# A minibinder against a Devosia response regulatory domain

The surface the binder covers is mostly helical, with nonpolar side chains lying among acidic ones. It belongs to a response regulatory domain-containing protein from unclassified Devosia, and a 92-residue minibinder meets it largely through beta strands.

Target sequence: MASKRVFLLERDGVEAGAVASLIEQCGHQVVGVAHGLEDAVKLRPEALDFALLERDLGDGTDATPIAELLSAAGVGFAFIIRSGDRADPALFPGAAFLRKPLTAAAVGALLDTPETAPPERWPEQEGEANRQEEIDLIKSKLQQTAMRAGPLPRASGEAD

Starting binder: SREFVLRTDDGRFTLRVYRWRDRDAGPGDDDDPGGRYIFIIVLYDRHGRRRLVMRILPGPDYRRQVARAYRRLSRYLSPAELEELRRFRRSP

Backbone model:
Amino acid sequence: MASKRVFLLERDGVEAGAVASLIEQCGHQVVGVAHGLEDAVKLRPEALDFALLERDLGDGTDATPIAELLSAAGVGFAFIIRSGDRADPALFPGAAFLRKPLTAAAVGALLDTPETAPPERWPEQEGEANRQEEIDLIKSKLQQTAMRAGPLPRASGEAD
Amino acid sequence: SREFVLRTDDGRFTLRVYRWRDRDAGPGDDDDPGGRYIFIIVLYDRHGRRRLVMRILPGPDYRRQVARAYRRLSRYLSPAELEELRRFRRSP
Repeated sequence: MASKRVFLLERDGVEAGAVASLIEQCGHQVVGVAHGLEDAVKLRPEALDFALLERDLGDGTDATPIAELLSAAGVGFAFIIRSGDRADPALFPGAAFLRKPLTAAAVGALLDTPETAPPERWPEQEGEANRQEEIDLIKSKLQQTAMRAGPLPRASGEAD
Repeated sequence: SREFVLRTDDGRFTLRVYRWRDRDAGPGDDDDPGGRYIFIIVLYDRHGRRRLVMRILPGPDYRRQVARAYRRLSRYLSPAELEELRRFRRSP
């Protein structure tokens, strides 16, 4: 099985280290770790093959916005959920989940599955104008990325 | 985090916007307090396909990001619908 470049969103630092170790034990590479939405939102989907997202991030927040970014980019992901939590696939049909406590067997079974299709990039059935719009958006993002590659300034009171 | 959902009047699109405070961001502008938030903006067509996904991050490029996002959305949203988004973006 080909090694996957895996992004991990897990709010607890100790748990993140444990999960990262499981991923690497399974023959995959952890290429990024975030502990909250603030850092996770800066992910570069083109640098990832898969993501593991703790769904409940506390304080009424969850990983859904990050799953939207990944889904739009065609990057596969699974939610990590607590024992006793229900899976809710409504916004992300076909997304997998892993229930805590995580094991190497469960992580390996998920990541080693070659027949898991990436979450749908639903085929565009629109004409050439829509495809050109998508190309123009990508070009604009690449120009912005070149201008602001890396993290945005965190305290910006003097930038304007 | 907060969520805003708007279905366009022509029924062709649904806009979903996720917003949360960036704890490391400075205060927003008095004229535009939305600059203290992170936004993820998703536009779906009537078949549920994602047509646009955009990020707006706090910081010195906030207004440029907002302007670009509104320019992209103006192909799909009416001025009245964009105004509803503006009110949400700027709300406390």

All structures and outcomes here are computed, and only experiment could confirm them. Each step mutates the incumbent, the best design so far, and is compared with it. Mutations are always in the binder, and target residues are marked as such.

## The binder's strands and helix

Step 1 puts valine in place of Ile56, a strand 4 residue with no steady target contact. The modelled interface improves, and this variant becomes the incumbent. The pose shifts, but valine makes no steady contact either, so the benefit is presumably indirect.

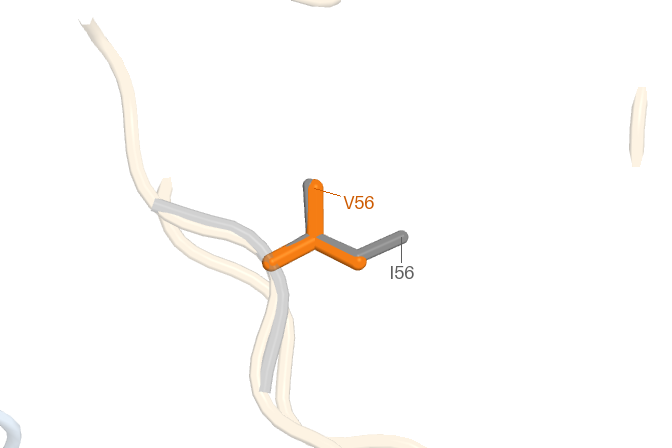
Valine in place of Ile56, with the old side chain gray and the new one orange; target residues, blue in close-ups, are too distant to appear. Throughout, dashed lines are the polar contacts of just the one model drawn; the text counts only contacts that most of the models share.

Step 2 tries methionine in place of Tyr18, which packs from strand 2 against target Thr64, Pro65 and Glu68 and hydrogen bonds to that glutamate. The modelled interface deteriorates sharply. The binder sits differently, with methionine touching only target Pro65. A flexible chain probably cannot replace a flat ring tipped with a hydrogen bond donor.

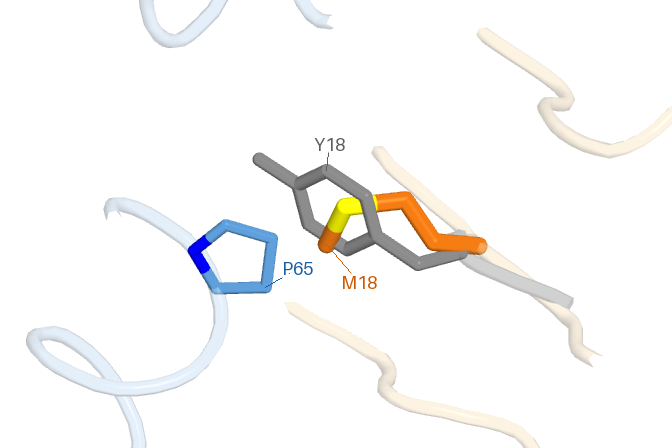
Methionine in place of Tyr18, beside target Pro65.

Step 3 combines glutamine in place of Glu3, valine in place of Ile40, glutamate in place of Arg68 and leucine in place of Arg72. Only Ile40 has steady contacts, packing on target Val41, Pro65 and Leu69. Together they improve the modelled interface, and all are carried forward. In a shifted pose, Val40 keeps target Pro65 and Leu69 but releases Val41, while the others still make no steady contact. No single mutation can be credited.

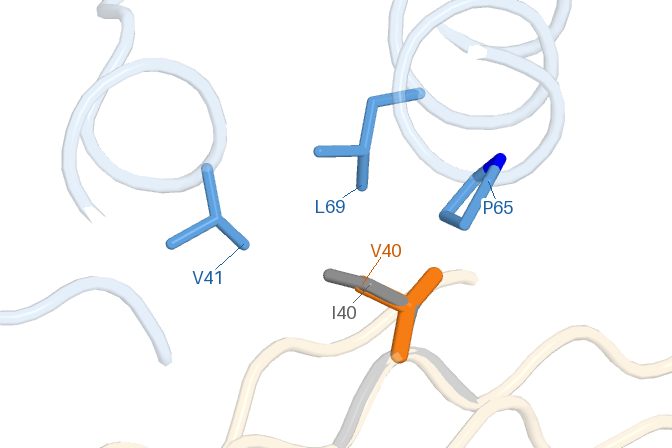
Valine in place of Ile40, with target Val41, Pro65 and Leu69.

Step 4 places tyrosine at the binder's new Glu68, a helix residue without steady target contact. A large deterioration of the modelled interface follows. The tyrosine packs on target Lys141 and the pose shifts, but the contacts do not explain the loss.

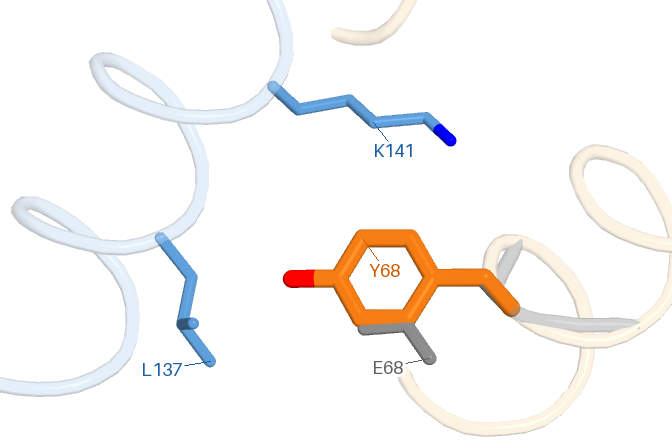
Tyrosine in place of binder Glu68, near target Leu137 and Lys141.

## The patch around target Val41 and Pro65

Step 5 brings leucine in place of Val40, phenylalanine in place of both Met54 and Leu72, and glutamine in place of Arg55. Val40 packs on target Pro65 and Leu69, Met54 grazes target Leu142, and Leu72 has no steady partner. Arg55 packs on target Val41 and hydrogen bonds to the backbone of target Val41 and Leu43.

The modelled interface deteriorates greatly. Leu40 keeps the same partners, neither phenylalanine finds one, and Gln55 retains the backbone bonds while packing on target Leu69 instead. Salt bridges form elsewhere, but Tyr18 loses target Thr64 and Glu68, which may matter more.

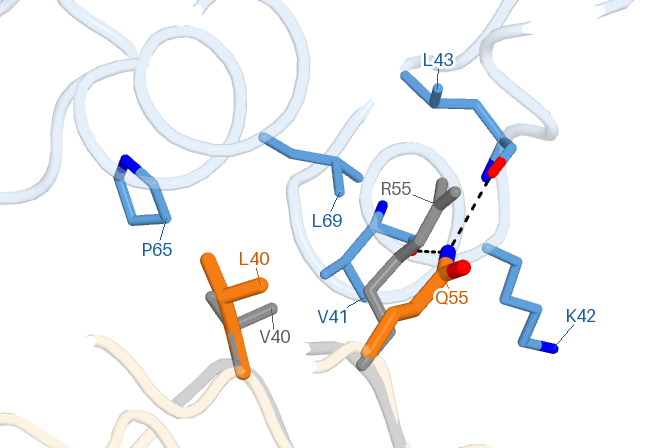
Glutamine in place of Arg55 and leucine in place of Val40, with target Val41, Leu43, Pro65 and Leu69.

Step 6 has arginine in place of Tyr18, isoleucine in place of Val40, glutamine in place of Tyr44 and threonine in place of Leu57. Both tyrosines hydrogen bond to target Glu68, Val40 rests on target Pro65 and Leu69, and Leu57 on target Val41. The modelled interface deteriorates severely. In a different pose, Ile40 regains target Val41, but Arg18 touches only target Pro65, and Gln44 and Thr57 hold nothing steadily. Losing the tyrosine bonds is a plausible cause.

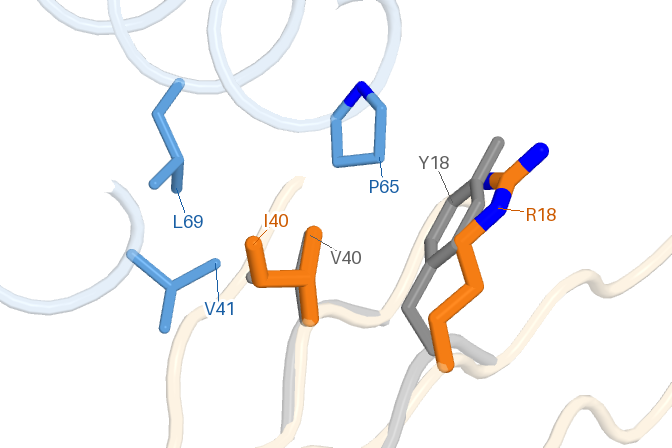
Arginine in place of Tyr18 and isoleucine in place of Val40, with target Val41, Pro65 and Leu69.

Step 7 tests tyrosine in place of Trp20, which covers target Leu37, Val41 and Pro65. The modelled interface deteriorates. The smaller ring trades target Pro65 for Glu38, and Tyr18 loses target Thr64 and Glu68, while Asp22 and Asp24 form salt bridges with target Lys42. Tryptophan's breadth probably helps keep the neighboring Tyr18 seated.

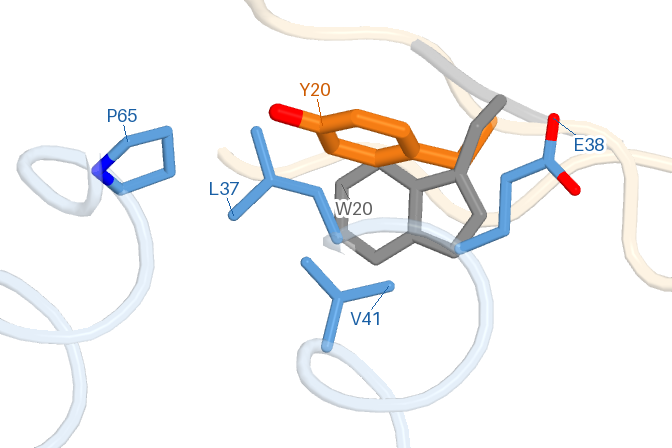
Tyrosine in place of Trp20, with target Leu37, Glu38, Val41 and Pro65.

Step 8 uses lysine in place of both Tyr18 and Leu57, leucine in place of Tyr44 and methionine in place of His47. The tyrosines bond to target Glu68, Leu57 packs on target Val41, and His47 brushes target Trp122. The deterioration of the modelled interface is large. No reliable pose emerges, perhaps because both hydroxyls are gone and a charge replaces a nonpolar contact.

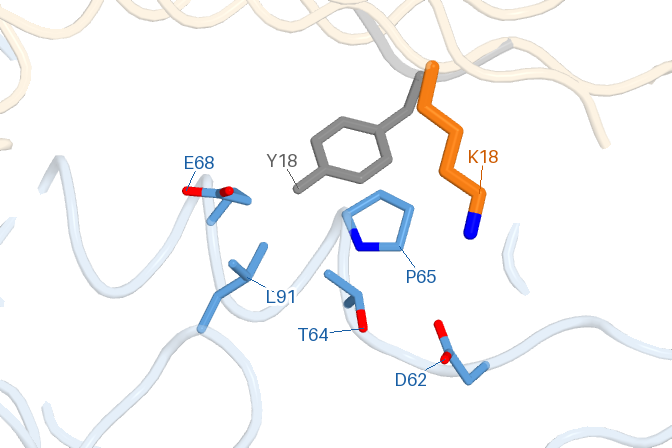
Lysine in place of Tyr18, with target Thr64, Pro65 and Glu68.

## Strand 4 and the neighbors of target Glu68

Step 9 sets glutamine in place of Arg51, which has no steady target partner. The modelled interface is essentially unchanged, and the incumbent stays. Although the pose shifts, glutamine finds no partner either, suggesting that this positive charge is dispensable.

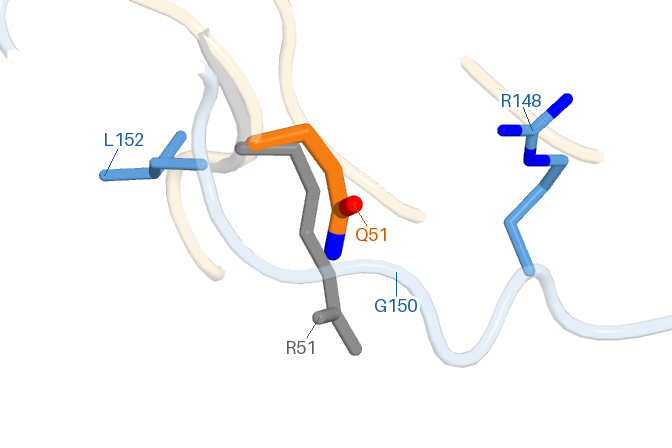
Glutamine in place of Arg51, near target Arg148, Gly150 and Leu152.

Step 10 joins glutamate in place of Arg51, glycine in place of Arg55, alanine in place of Arg64 and valine in place of Gln65. Only Arg55 holds the target steadily, at Val41 and Leu43. The modelled interface deteriorates heavily. The binder's placement becomes uncertain. Glycine has no side chain to reach the target backbone and tends to destabilize strands, though the other mutations may contribute.

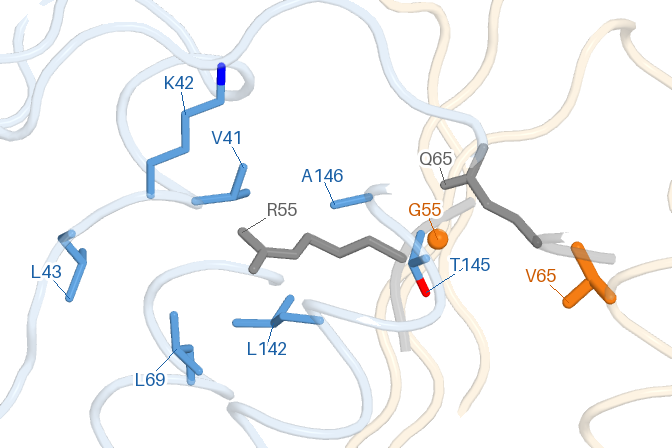
Glycine in place of Arg55 and valine in place of Gln65, with target Val41, Leu43, Leu69 and Leu142.

Step 11 puts glutamate in place of Arg16, which lightly touches target Glu68 and Leu91. Here the modelled interface deteriorates steeply. Glu16 makes no steady contact, and Tyr18 loses target Glu68, although Asp22 pairs with target Lys42. Repulsion between the glutamates may push the sheet out of position.

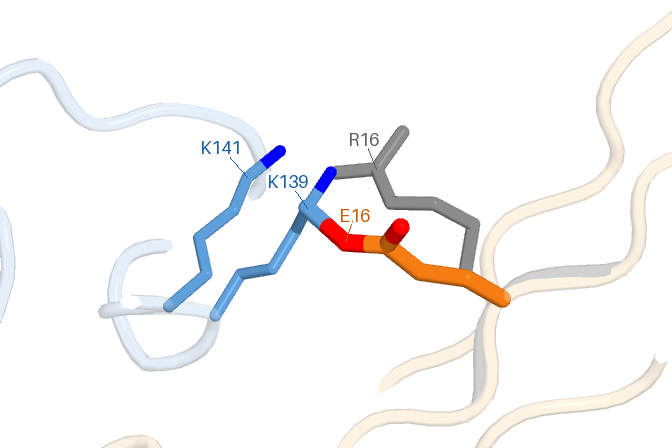
Glutamate in place of Arg16, with target Lys139 and Lys141.

Step 12 introduces proline in place of Tyr18, lysine in place of Arg23, methionine in place of Arg49 and leucine in place of Arg55. Tyr18 and Arg55 hold their patches at target Glu68 and Val41, Arg23 skims target Glu38, and Arg49 forms a salt bridge with target Glu134. The modelled interface deteriorates drastically. No pose is dependable, plausibly because polar links vanish across the site and proline disrupts strand pairing.

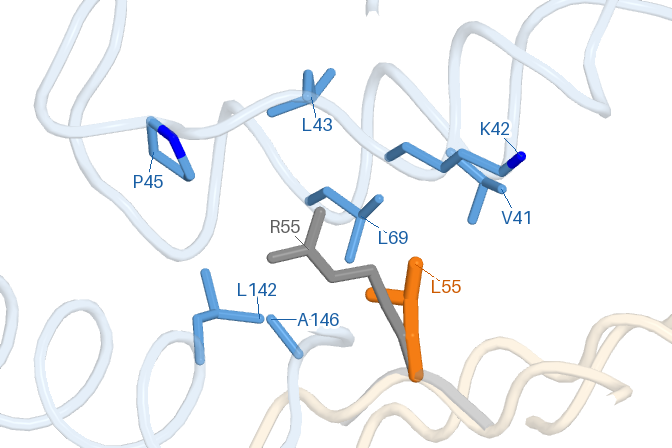
Leucine in place of Arg55, with target Val41, Leu43 and Leu69.

Step 13 carries glutamine in place of Tyr18, methionine in place of Arg50, proline in place of Val53 and tyrosine in place of Met54. Tyr18 hydrogen bonds to target Glu68, and Arg50 forms a salt bridge with it. Arg50 and Val53 pack on target Ala72, Val53 also meets target Leu69, and Met54 grazes target Leu142. Deterioration of the modelled interface is severe. The binder has no settled placement, and either a weakened hold on the glutamate or a distorted strand could be responsible.

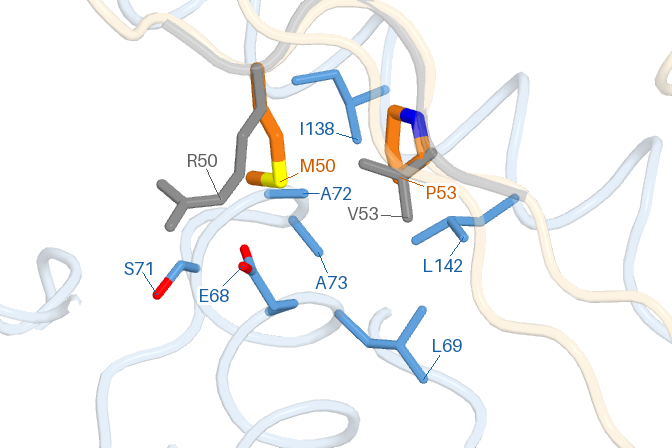
Methionine in place of Arg50 and proline in place of Val53, with target Glu68, Leu69 and Ala72.

## From target Lys141 to Pro65

Step 14 tries tryptophan in place of Leu52, which just reaches target Lys141. The modelled interface holds about level, so the leucine stays. Tryptophan's contact is equally faint, while Arg50 gains target Phe92 and the backbone of target Leu91. The position seems to tolerate bulk without using it.

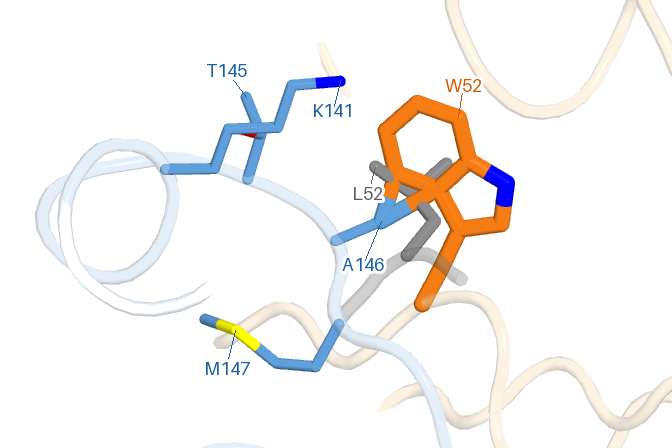
Tryptophan in place of Leu52, near target Lys141, Thr145, Ala146 and Met147.

Step 15 combines leucine in place of Tyr18, alanine in place of His47, glutamate in place of Arg51 and tyrosine in place of Arg55. Tyr18 and Arg55 bond to target Glu68 and the backbone around target Val41, respectively; His47 brushes target Trp122, and Arg51 has no steady partner. The modelled interface deteriorates by a wide margin. No trustworthy pose remains, likely reflecting the simultaneous replacement of Tyr18 and Arg55.

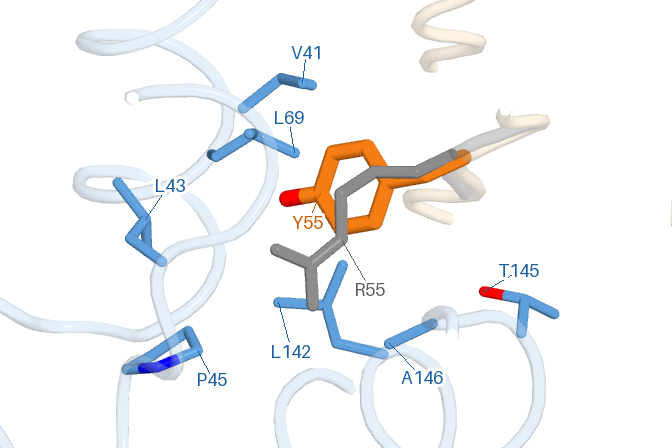
Tyrosine in place of Arg55, with target Val41, Leu43 and Leu69.

Step 16 puts aspartate in place of Tyr18, the ring lying on target Thr64, Pro65 and Glu68. The modelled interface deteriorates strongly. Aspartate keeps only target Pro65, and contacts gained by Trp20, Asp22 and Arg50 do not compensate. As with methionine, the missing ring and hydroxyl are the likely cause, perhaps compounded by repulsion from the glutamate.

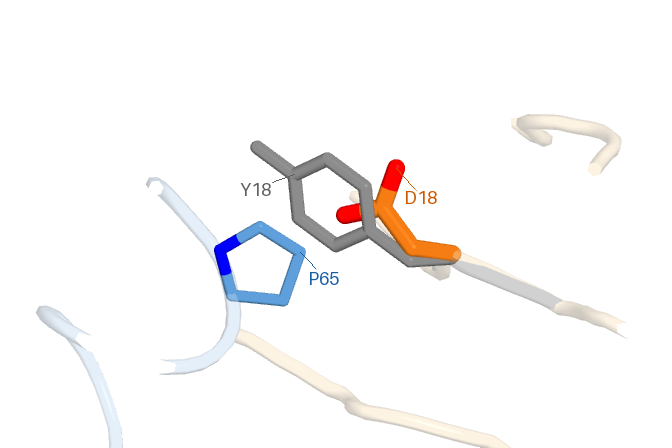
Aspartate in place of Tyr18, beside target Pro65.

## What the target asks of a binder

The best design comes from step 3 and carries Gln3, Val40, Val56, Glu68 and Leu72. Its modelled interface is greatly improved over the start and is predicted with confidence.

Final binder: SRQFVLRTDDGRFTLRVYRWRDRDAGPGDDDDPGGRYIFVIVLYDRHGRRRLVMRVLPGPDYRRQVAEAYRLLSRYLSPAELEELRRFRRSP

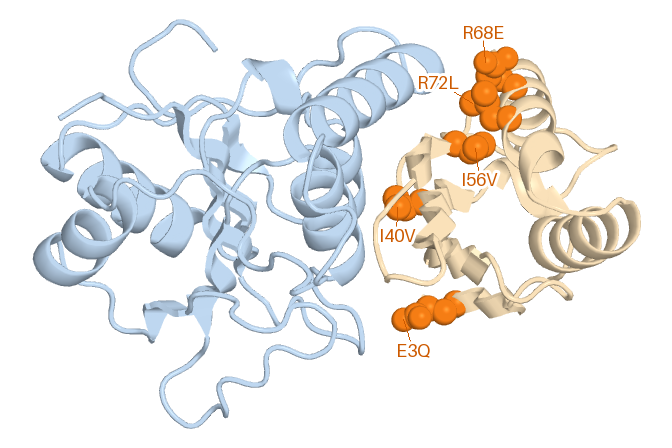
The final complex, with the target pale blue, the binder pale orange and side chains that differ from the start as orange spheres.

The predictions favor surrounding target Glu68 with hydrogen bond donors and positive charge, supplied by Tyr18, Tyr44 and Arg50, with Arg16 nearby. Single mutations support Tyr18 and Arg16 directly. The nonpolar patch of target Leu37, Val41, Pro65, Leu69 and Ala72 suits a broad ring at Trp20 and aliphatic side chains at Ile38, Val40, Val53 and Leu57. Arg55 reaches the target backbone and Arg49 pairs with target Glu134, although neither is tested alone.

Binder positions 51 and 52 appear more permissive. The models argue against replacing Tyr18, shrinking Trp20, or placing an acid at binder position 16 or tyrosine at binder position 68. They also disfavor gaining salt bridges to target Lys42 at the cost of the bond between Tyr18 and target Glu68.